# Ranking minibinder variants against a Streptomyces SCP2 domain

The target is an SCP2 sterol-binding domain-containing protein from Streptomyces.

Target sequence: MVAADLRNDAERSLDQLFDWCCAGTGARPPGRPGVFRFVVTTPTGTRTRYVTSTDEGASVLRTAPCPPNSTVTVSQEDLTRLVLGDLRGSLAFATGALQIEGDVFLAMTWIDQLRRGL

Starting minibinder sequence: SRAEIVRAVRLADAYLVENGLGYEPASKRLPEILAGDKEYLLQKPDGIFIVAVAGKADPNLIAVIVVDLDEDRALGHQYSRR

In silico complex, binder last:
């Protein structure tokens, strides 16, 4: 999966995006362990995915393994931009493009891990 | 650094005043922050500081302010409930 394919097929690529982000975390140390509910708004409706982050890496699930530490609400377009490095997570949070409920500090630490190519 | 933390906290204070927000000043917790308490401030790479402050009327209602020291200003905030 390459960055250009993500931009050209964003509707189909949400699962590919999460798979790509989670596959890469084994090469970058994760922050503190956590369970994050991502509520992703798309043109065709809302999709929910759960990301678990542990010392061994991250994975994406369709159901929560336990109550999430944080819920992150973001559009699919903005999530793609975050992953590609076209949108800063701190700026997205400050402007409301990325909304976080629950443990905000934990989620903001983990969102730094979404970026590829730093 | 201690100087960066103090500056970030002061920028958060200014932001609260400028926007008329009913929150306790971030500097109220500066001694705890400088002693290593992680409840009120998160330092991120590239000069970003995330500062949490409690509501004056409801201390469980938290404002979370994003401060950018490279731009020498607060970028914005969200609310959260503890």
């Amino acid at each position: 999966m390459v960055a250009a394919d993500l931009r050209n097929d964003a509707e189909r690529s949400l699962d590919q995006l999460f798979d790509w982000c989670c596959a890469g975390t084994g090469a970058r140390p994760p922050g503190r362990p956590g369970v994050f509910r991502f509520v992703v708004t798309t043109p065709t409706g809302t999709r929910t995915r759960y990301v678990t982050s542990t010392d061994e890496g991250a994975s994406v699930l369709r159901t929560a393994p336990c109550p999430p530490n944080s819920t992150v609400t973001v559009s699919q377009e903005d999530l793609t931009r975050l992953v590609l490095g076209d949108l800063r997570g701190s700026l997205a949070f400050a402007t409301g493009a990325l909304q976080i409920e629950g443990d905000v500090f934990l989620a903001m630490t983990w969102i730094d891990q979404l970026r590829r190519g730093l | 650094s201690r100087a960066e933390i103090v500056r970030a906290v002061r920028l958060a204070d200014a932001y609260l005043v400028e926007n008329g927000l009913g929150y306790e000043p971030a500097s109220k917790r500066l001694p705890e922050i400088l002693a290593g308490d992680k409840e009120y401030l998160l330092q991120k790479p590239d000069g970003i500081f995330i500062v949490a402050v409690a509501g004056k009327a409801d201390p469980n209602l938290i404002a979370v302010i994003v401060v950018d020291l490279d731009e020498d200003r607060a970028l914005g905030h969200q609310y959260s409930r503890r």

Every structure and outcome described here comes from a prediction model, not from measurement, and real binding may differ.

## Design 1: Glu39→Gln

Binder residue Glu39 sits in a loop and only grazes the target's Phe105. Should we expect Glu39→Gln to leave binding intact, or change it?

Result: Leave it intact, according to the model. The design ranks about level with the baseline, meaning the best design so far, which for now is the starting sequence. Gln39 makes the same glancing contact, so the negative charge seems to matter little.

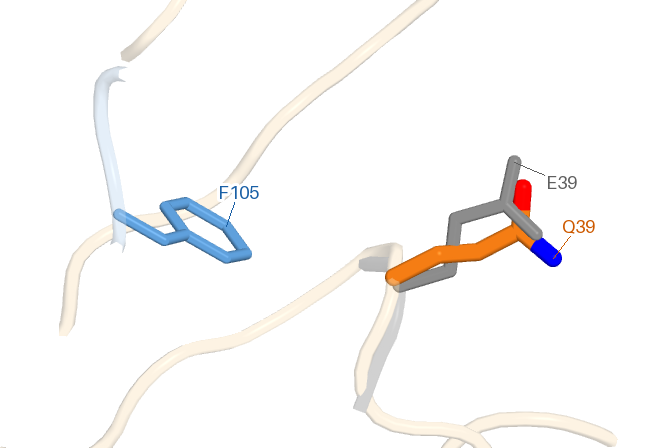
Glu39→Gln near target Phe105, with the old side chain in gray, the new one in orange and the target in blue. Dashes in these pictures mark polar contacts in a single prediction; a bond that most other predictions lack is treated as absent in the text.

## Design 2: Tyr40→Gly

Next along the binder's loop, Tyr40 also brushes target Phe105. Does removing its side chain with Tyr40→Gly undermine what the baseline does well?

Result: No, it is predicted to keep pace, and the baseline stays. Gly40 still lies at the fringe of Phe105. Aromatic rings can pack well together, but this pair apparently meets too lightly to contribute much.

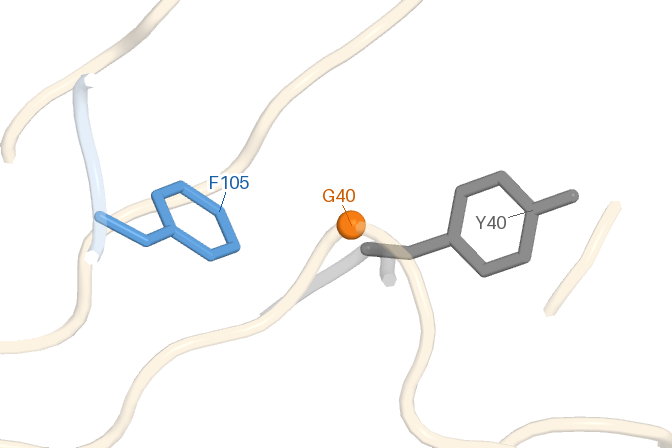
Tyr40→Gly, shown with target Phe105.

## Design 3: Leu42→Gln

Leu42, on the binder's first strand, rests against target Phe105. Does Leu42→Gln improve affinity?

Result: No, predicted affinity drops sharply, so leucine stays. Gln42 still meets Phe105, but the surrounding contacts shift. Binder Lys44 gains a hydrogen bond to target Thr109, binder Ile50 reaches target Met108, and binder Ala52 loses contact with Phe105. A polar amide is probably a poor substitute for leucine's branched hydrocarbon against an aromatic ring.

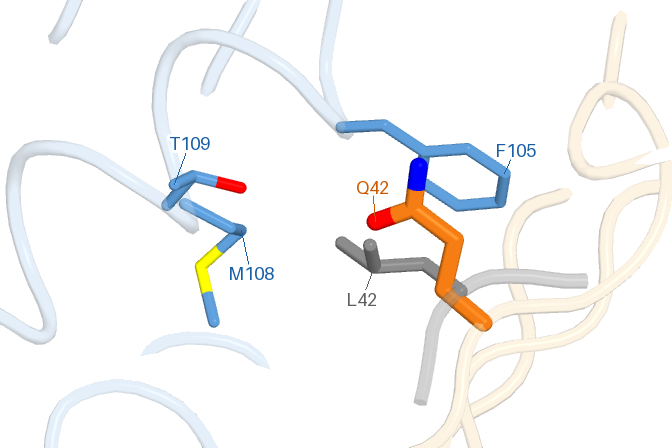
Leu42→Gln among target Phe105, Met108 and Thr109.

## Design 4: Leu42→Val

Leu42→Val keeps the same binder position hydrophobic while shortening the side chain that lies against target Phe105. Should binding hold, or change?

Result: It changes, much for the worse in the prediction, and the mutation is set aside. Val42 still touches Phe105, so the contacts alone don't explain the loss. Valine branches closer to the backbone and may cover the ring less snugly, which suggests that shape matters here as well as hydrophobicity.

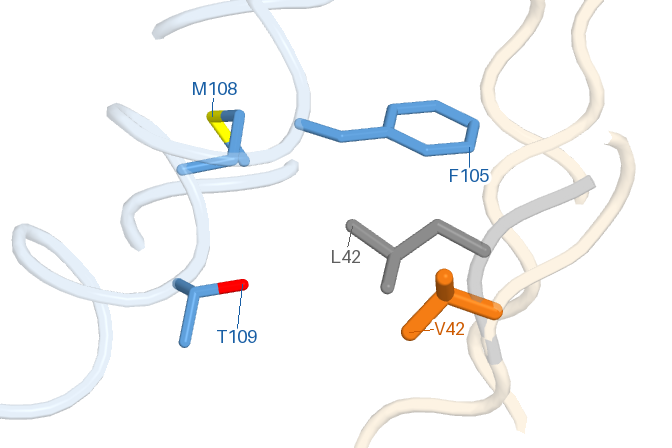
Leu42→Val with target Phe105, Met108 and Thr109.

## Design 5: Val64→His

On the binder's third strand, Val64 nestles against target Phe93 and Val104. Does Val64→His undercut the baseline's strengths?

Result: No, it builds on them, with better predicted binding, and this design becomes the baseline. His64 keeps valine's partners and also reaches target Phe105. Nearby, binder Ile50 picks up target Met108, while binder Ala52 parts from Phe105. The likely benefit is that histidine's larger, flat ring spans the space between the target's phenylalanines better than valine can.

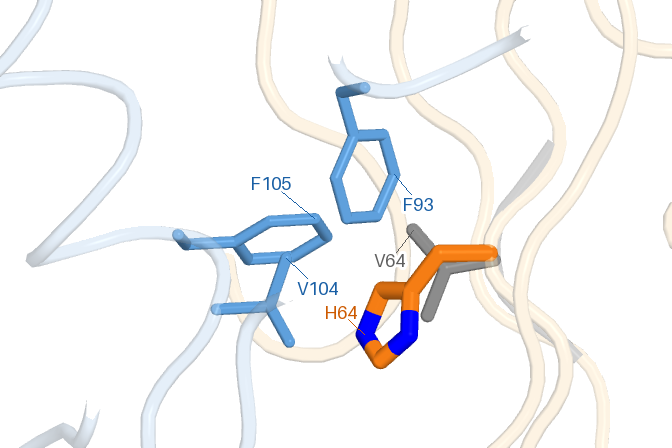
Val64→His beside target Phe93, Val104 and Phe105.

## Design 6: Ser80→Gln

Ser80, on the binder's fourth strand, hardly reaches target Ile100 and Glu101. Can Ser80→Gln raise the binder's affinity?

Result: Yes, predicted affinity improves, and Gln80 joins His64 in the baseline. The new residue lies against Glu101 and forms a hydrogen bond with the backbone of target Gly102. Serine and glutamine are both polar, so the advantage is plausibly reach: the longer side chain carries its amide all the way to the target's main chain.

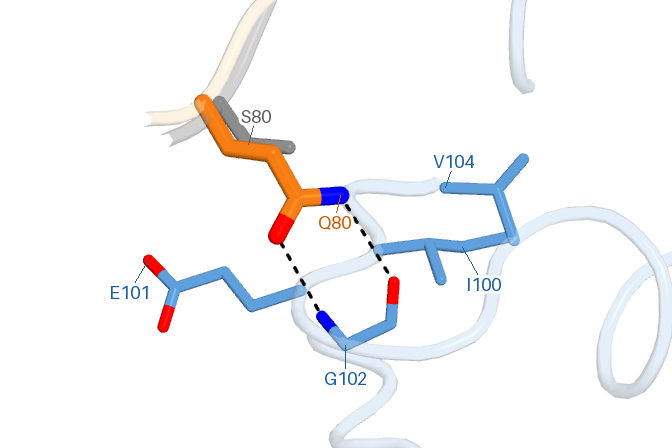
Ser80→Gln with target Ile100, Glu101, Gly102 and Val104.

## Design 7: Tyr79→Glu

The neighboring binder residue, Tyr79, has no lasting contact with the target. Should we expect Tyr79→Glu to alter binding, or leave it alone?

Result: Modelled binding is essentially unaltered, and the baseline stands. Glu79 finds no steady partner either. Side chains alternate between the faces of a strand, so with position 80 pointing toward the target, position 79 probably points away.

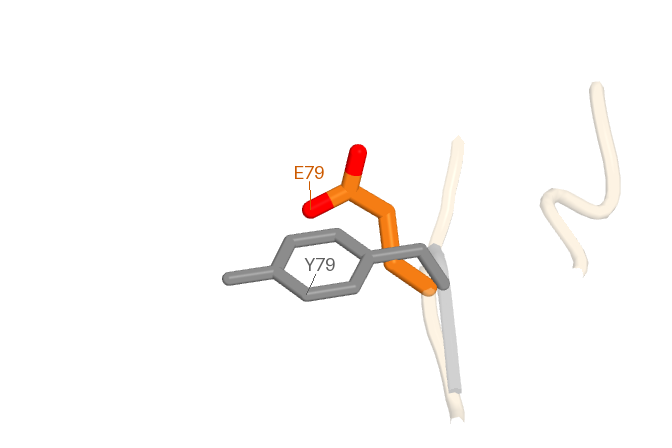
Tyr79→Glu, with no target residue close enough to draw.

## Design 8: Tyr40→Asp

Tyr40→Asp puts a negative charge in the binder's loop, where tyrosine skims target Phe105. Does that weaken what the baseline has?

Result: No, the design holds its own in the prediction, though it isn't carried forward. Asp40 touches Phe105 just as faintly. Since glycine is also tolerated, the position looks too peripheral for size or charge to count for much.

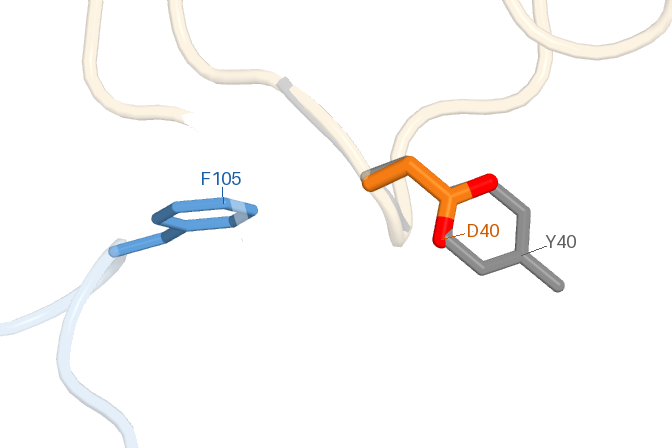
Tyr40→Asp near target Phe105.

## Design 9: Gln78→Tyr

In the baseline, Gln78 on the binder's fourth strand hydrogen-bonds to the backbone of target Phe93, Leu98 and Ile100, and also leans on Phe93. Does Gln78→Tyr improve affinity?

Result: No, predicted affinity falls steeply, and glutamine is retained. The model cannot place this variant on the target with confidence, so its contacts are unknown. One reasonable guess is that a bulky, rigid ring neither fits the site nor reproduces the hydrogen bonding of glutamine's amide.

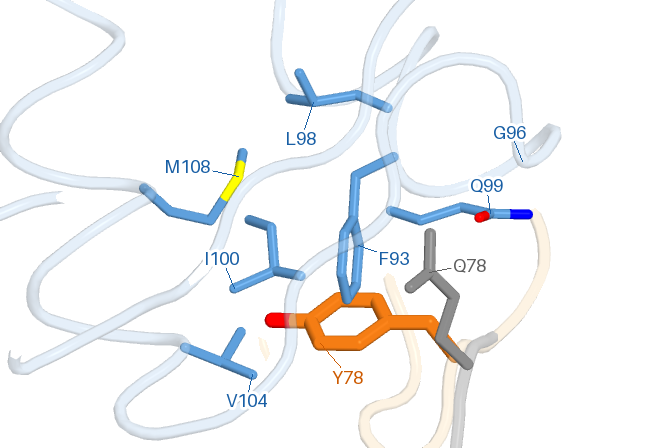
Gln78→Tyr laid onto the baseline's pose, with target Phe93, Gly96, Leu98, Gln99, Ile100, Val104 and Met108.

## Design 10: His77→Phe

His77, on the same binder strand, makes only marginal contact with target Ala94. Will His77→Phe preserve binding, or shift it?

Result: It is expected to preserve it, and the baseline is unchanged. Phe77 is equally marginal to Ala94. A more hydrophobic ring presumably earns little when there is almost no target surface for it to cover.

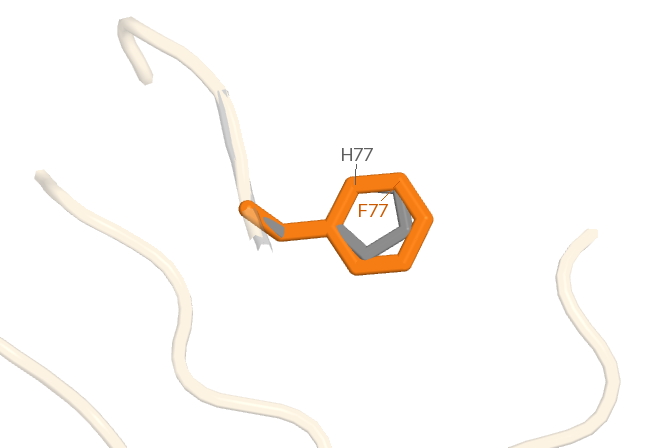
His77→Phe, with no target residue near enough to appear.

## Design 11: Arg82→Ala

Arg82 ends the binder chain and has no consistent partner on the target. Does trimming it with Arg82→Ala cost the baseline anything?

Result: No, computed binding keeps pace, and with no gain the arginine stays. Ala82 is likewise unengaged, suggesting that the interface doesn't depend on a long, positively charged side chain at this end.

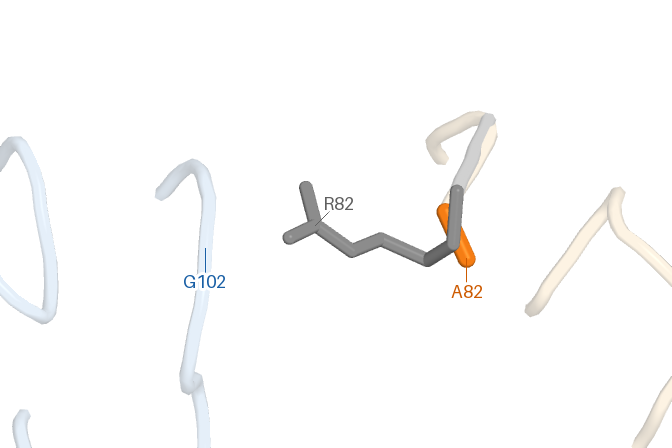
Arg82→Ala, shown with target Gly102.

## Design 12: Gln78→Ala

Gln78→Ala puts a small methyl group where the binder's glutamine touches target Phe93 and bonds to the backbone of Phe93, Leu98 and Ile100. Is affinity any better for it?

Result: No, affinity drops in the model, so Gln78 remains. Ala78 still sits against Phe93, but the hydrogen bonds are gone. Alanine is unlikely to crowd anything, which points to those bonds as glutamine's main contribution. Tyrosine's heavier penalty may reflect losing them and adding bulk as well.

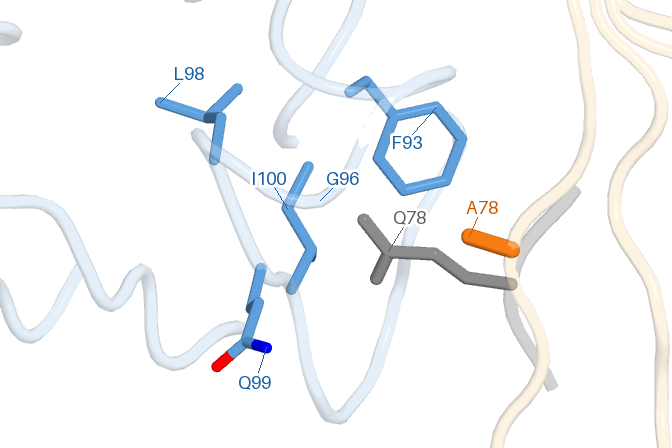
Gln78→Ala among target Phe93, Gly96, Leu98, Gln99 and Ile100.

## Design 13: Lys44→Leu

Lys44, on the binder's first strand, forms a salt bridge with target Asp112 and a hydrogen bond to the backbone of target Met108. Does Lys44→Leu undermine the baseline?

Result: No, it is predicted to build on it, and Leu44 is carried forward. Leucine gives up those polar interactions and simply rests against Asp112. The backbone of binder Pro45 now hydrogen-bonds to target Arg88, and binder Asp46 gains a salt bridge to target Arg115, while binder Ile48 loses touch with target Ser90.

The benefit may come from the adjoining residues settling toward the target's arginines. Exposed salt bridges are often worth less than they appear because water competes for the charges, so lysine's may have been cheap to lose.

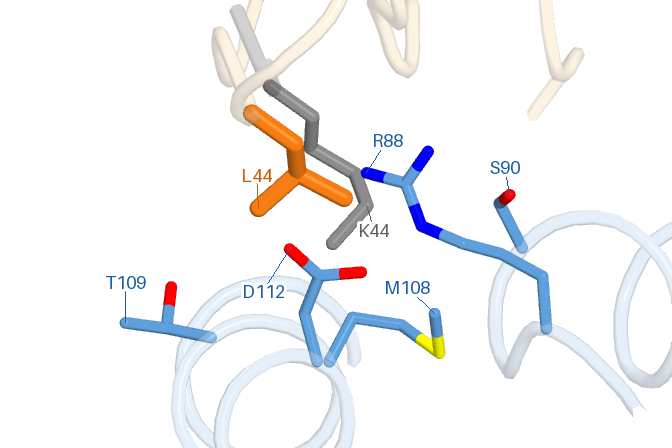
Lys44→Leu with target Arg88, Ser90, Met108, Thr109 and Asp112.

## Design 14: Leu42→Phe

Leu42→Phe brings an aromatic ring to the spot where the binder's leucine presses on target Phe105. Should we expect binding to stay as it is, or change?

Result: It changes for the worse in the prediction, and Leu42 is kept. Phe42 contacts target Phe105 and Thr109, and binder Leu44, Pro45 and Ile48 gain packing against target Met108, Asp112 and Ser90, respectively. However, target Arg88 loses its hydrogen bond to Pro45 and its salt bridge with binder Asp46.

The larger ring may push this stretch of the binder into a less favorable position, a cost the extra packing doesn't repay. Together with glutamine and valine, it suggests a site closely matched to leucine.

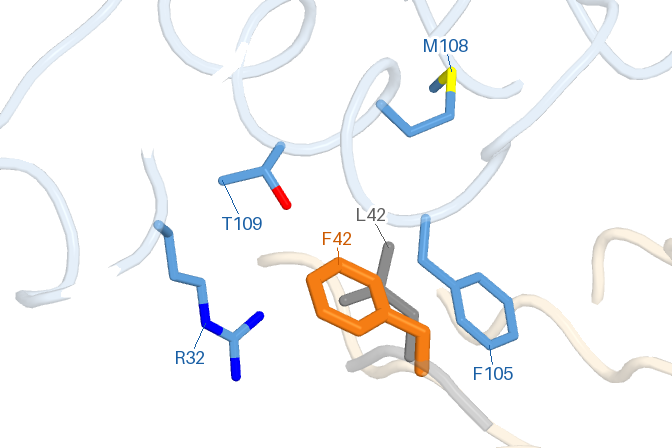
Leu42→Phe among target Arg32, Phe105, Met108 and Thr109.

## Design 15: Lys38→Arg

Binder loop residue Lys38 has only a passing contact with target Phe105. Does Lys38→Arg strengthen affinity?

Result: No, predicted affinity is steady, and so is the baseline. Arg38 keeps the positive charge and the same faint contact. Its broader tip offers more ways to hydrogen-bond, but apparently finds no use for them here.

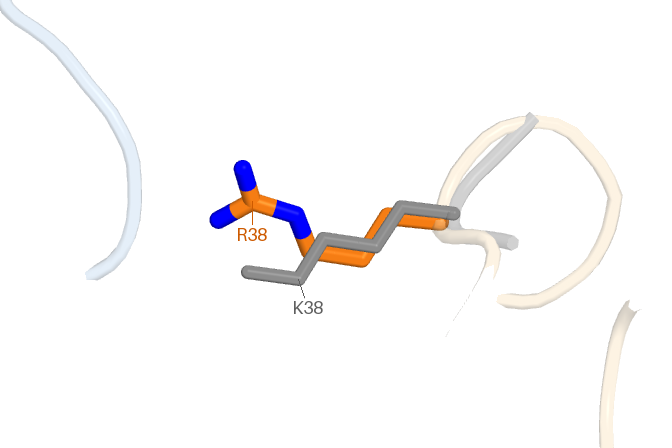
Lys38→Arg, with no target residue within drawing distance.

## Design 16: Ile50→Leu

Ile50, on the binder's second strand, is tucked against target Phe105 and Met108. Does moving the side chain's branch point with Ile50→Leu spoil that fit?

Result: No, the design is modelled as about equal, and the baseline keeps isoleucine. Leu50 holds the same partners and adds target Phe93, without a clear benefit. These equally sized hydrophobic residues probably fill the space about as well as each other.

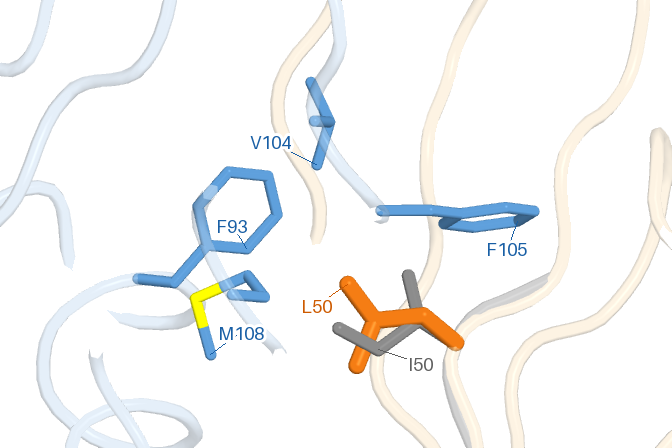
Ile50→Leu beside target Phe93, Val104, Phe105 and Met108.

## Design 17: Tyr40→Ile

Tyr40→Ile places a branched hydrophobic residue in the binder's loop, where tyrosine lightly touches target Phe105. Should that leave binding intact, or change it?

Result: Predicted binding is left intact, and the mutation isn't adopted. Ile40 remains at the edge of Phe105. Glycine, aspartate and isoleucine all rank close to tyrosine, so the target seems largely indifferent to this side chain.

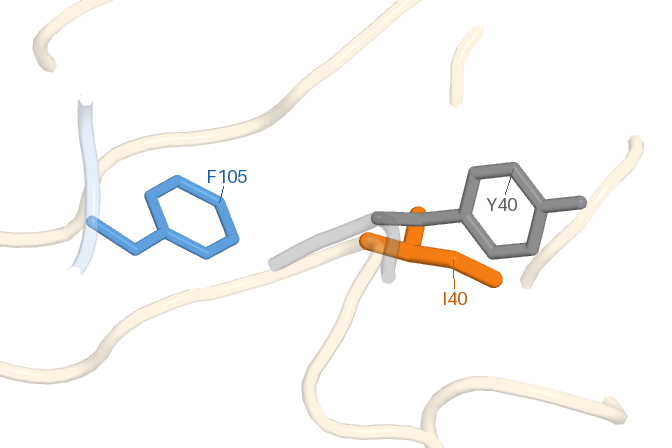
Tyr40→Ile, shown with target Phe105.

## The top-ranked design

The best design in the series carries Lys44→Leu, Val64→His and Ser80→Gln. Its predicted binding is far better than that of the starting design, and its interface is modelled with confidence.

Final sequence: SRAEIVRAVRLADAYLVENGLGYEPASKRLPEILAGDKEYLLQLPDGIFIVAVAGKADPNLIAHIVVDLDEDRALGHQYQRR

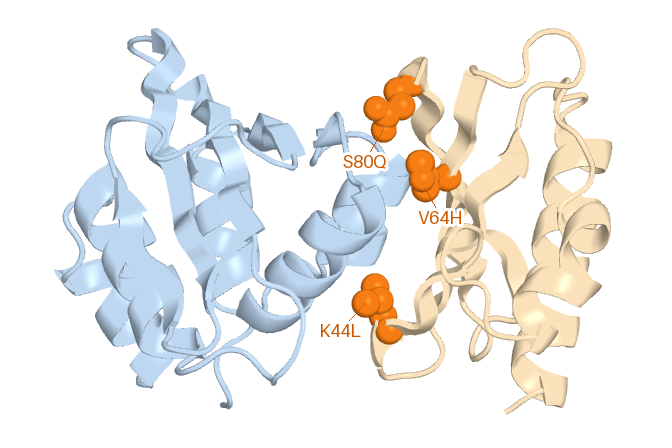
The whole final complex, with the target in pale blue, the binder in pale orange and the side chains that differ from the start as orange spheres.

## What this target wants from a binder

The predictions favor a binder sheet that closely covers the target's hydrophobic patch of Phe93, Val104, Phe105 and Met108. Binder position 42 does best with leucine among the residues tried, position 50 accepts isoleucine or leucine, and position 64 prefers histidine's ring to valine. Binder Val66 extends the packing across target Ser90, Phe93 and Ala94, although no variant tests it.

Beside that patch, the model favors polar side chains long enough to reach the target's backbone: binder Gln78 for target Phe93, Leu98 and Ile100, and binder Gln80 for target Gly102. At binder position 44 it prefers leucine to lysine, with neighboring Pro45 bonding to target Arg88 and Asp46 pairing with target Arg88 and Arg115.

The changes to avoid, on these predictions, are polar, shorter or bulkier replacements for binder Leu42, and trading Gln78's amide for either a methyl group or an aromatic ring. Binder positions 38, 39, 40, 77, 79 and 82 have little or no contact with the target, and the substitutions tried there make little difference to expected binding.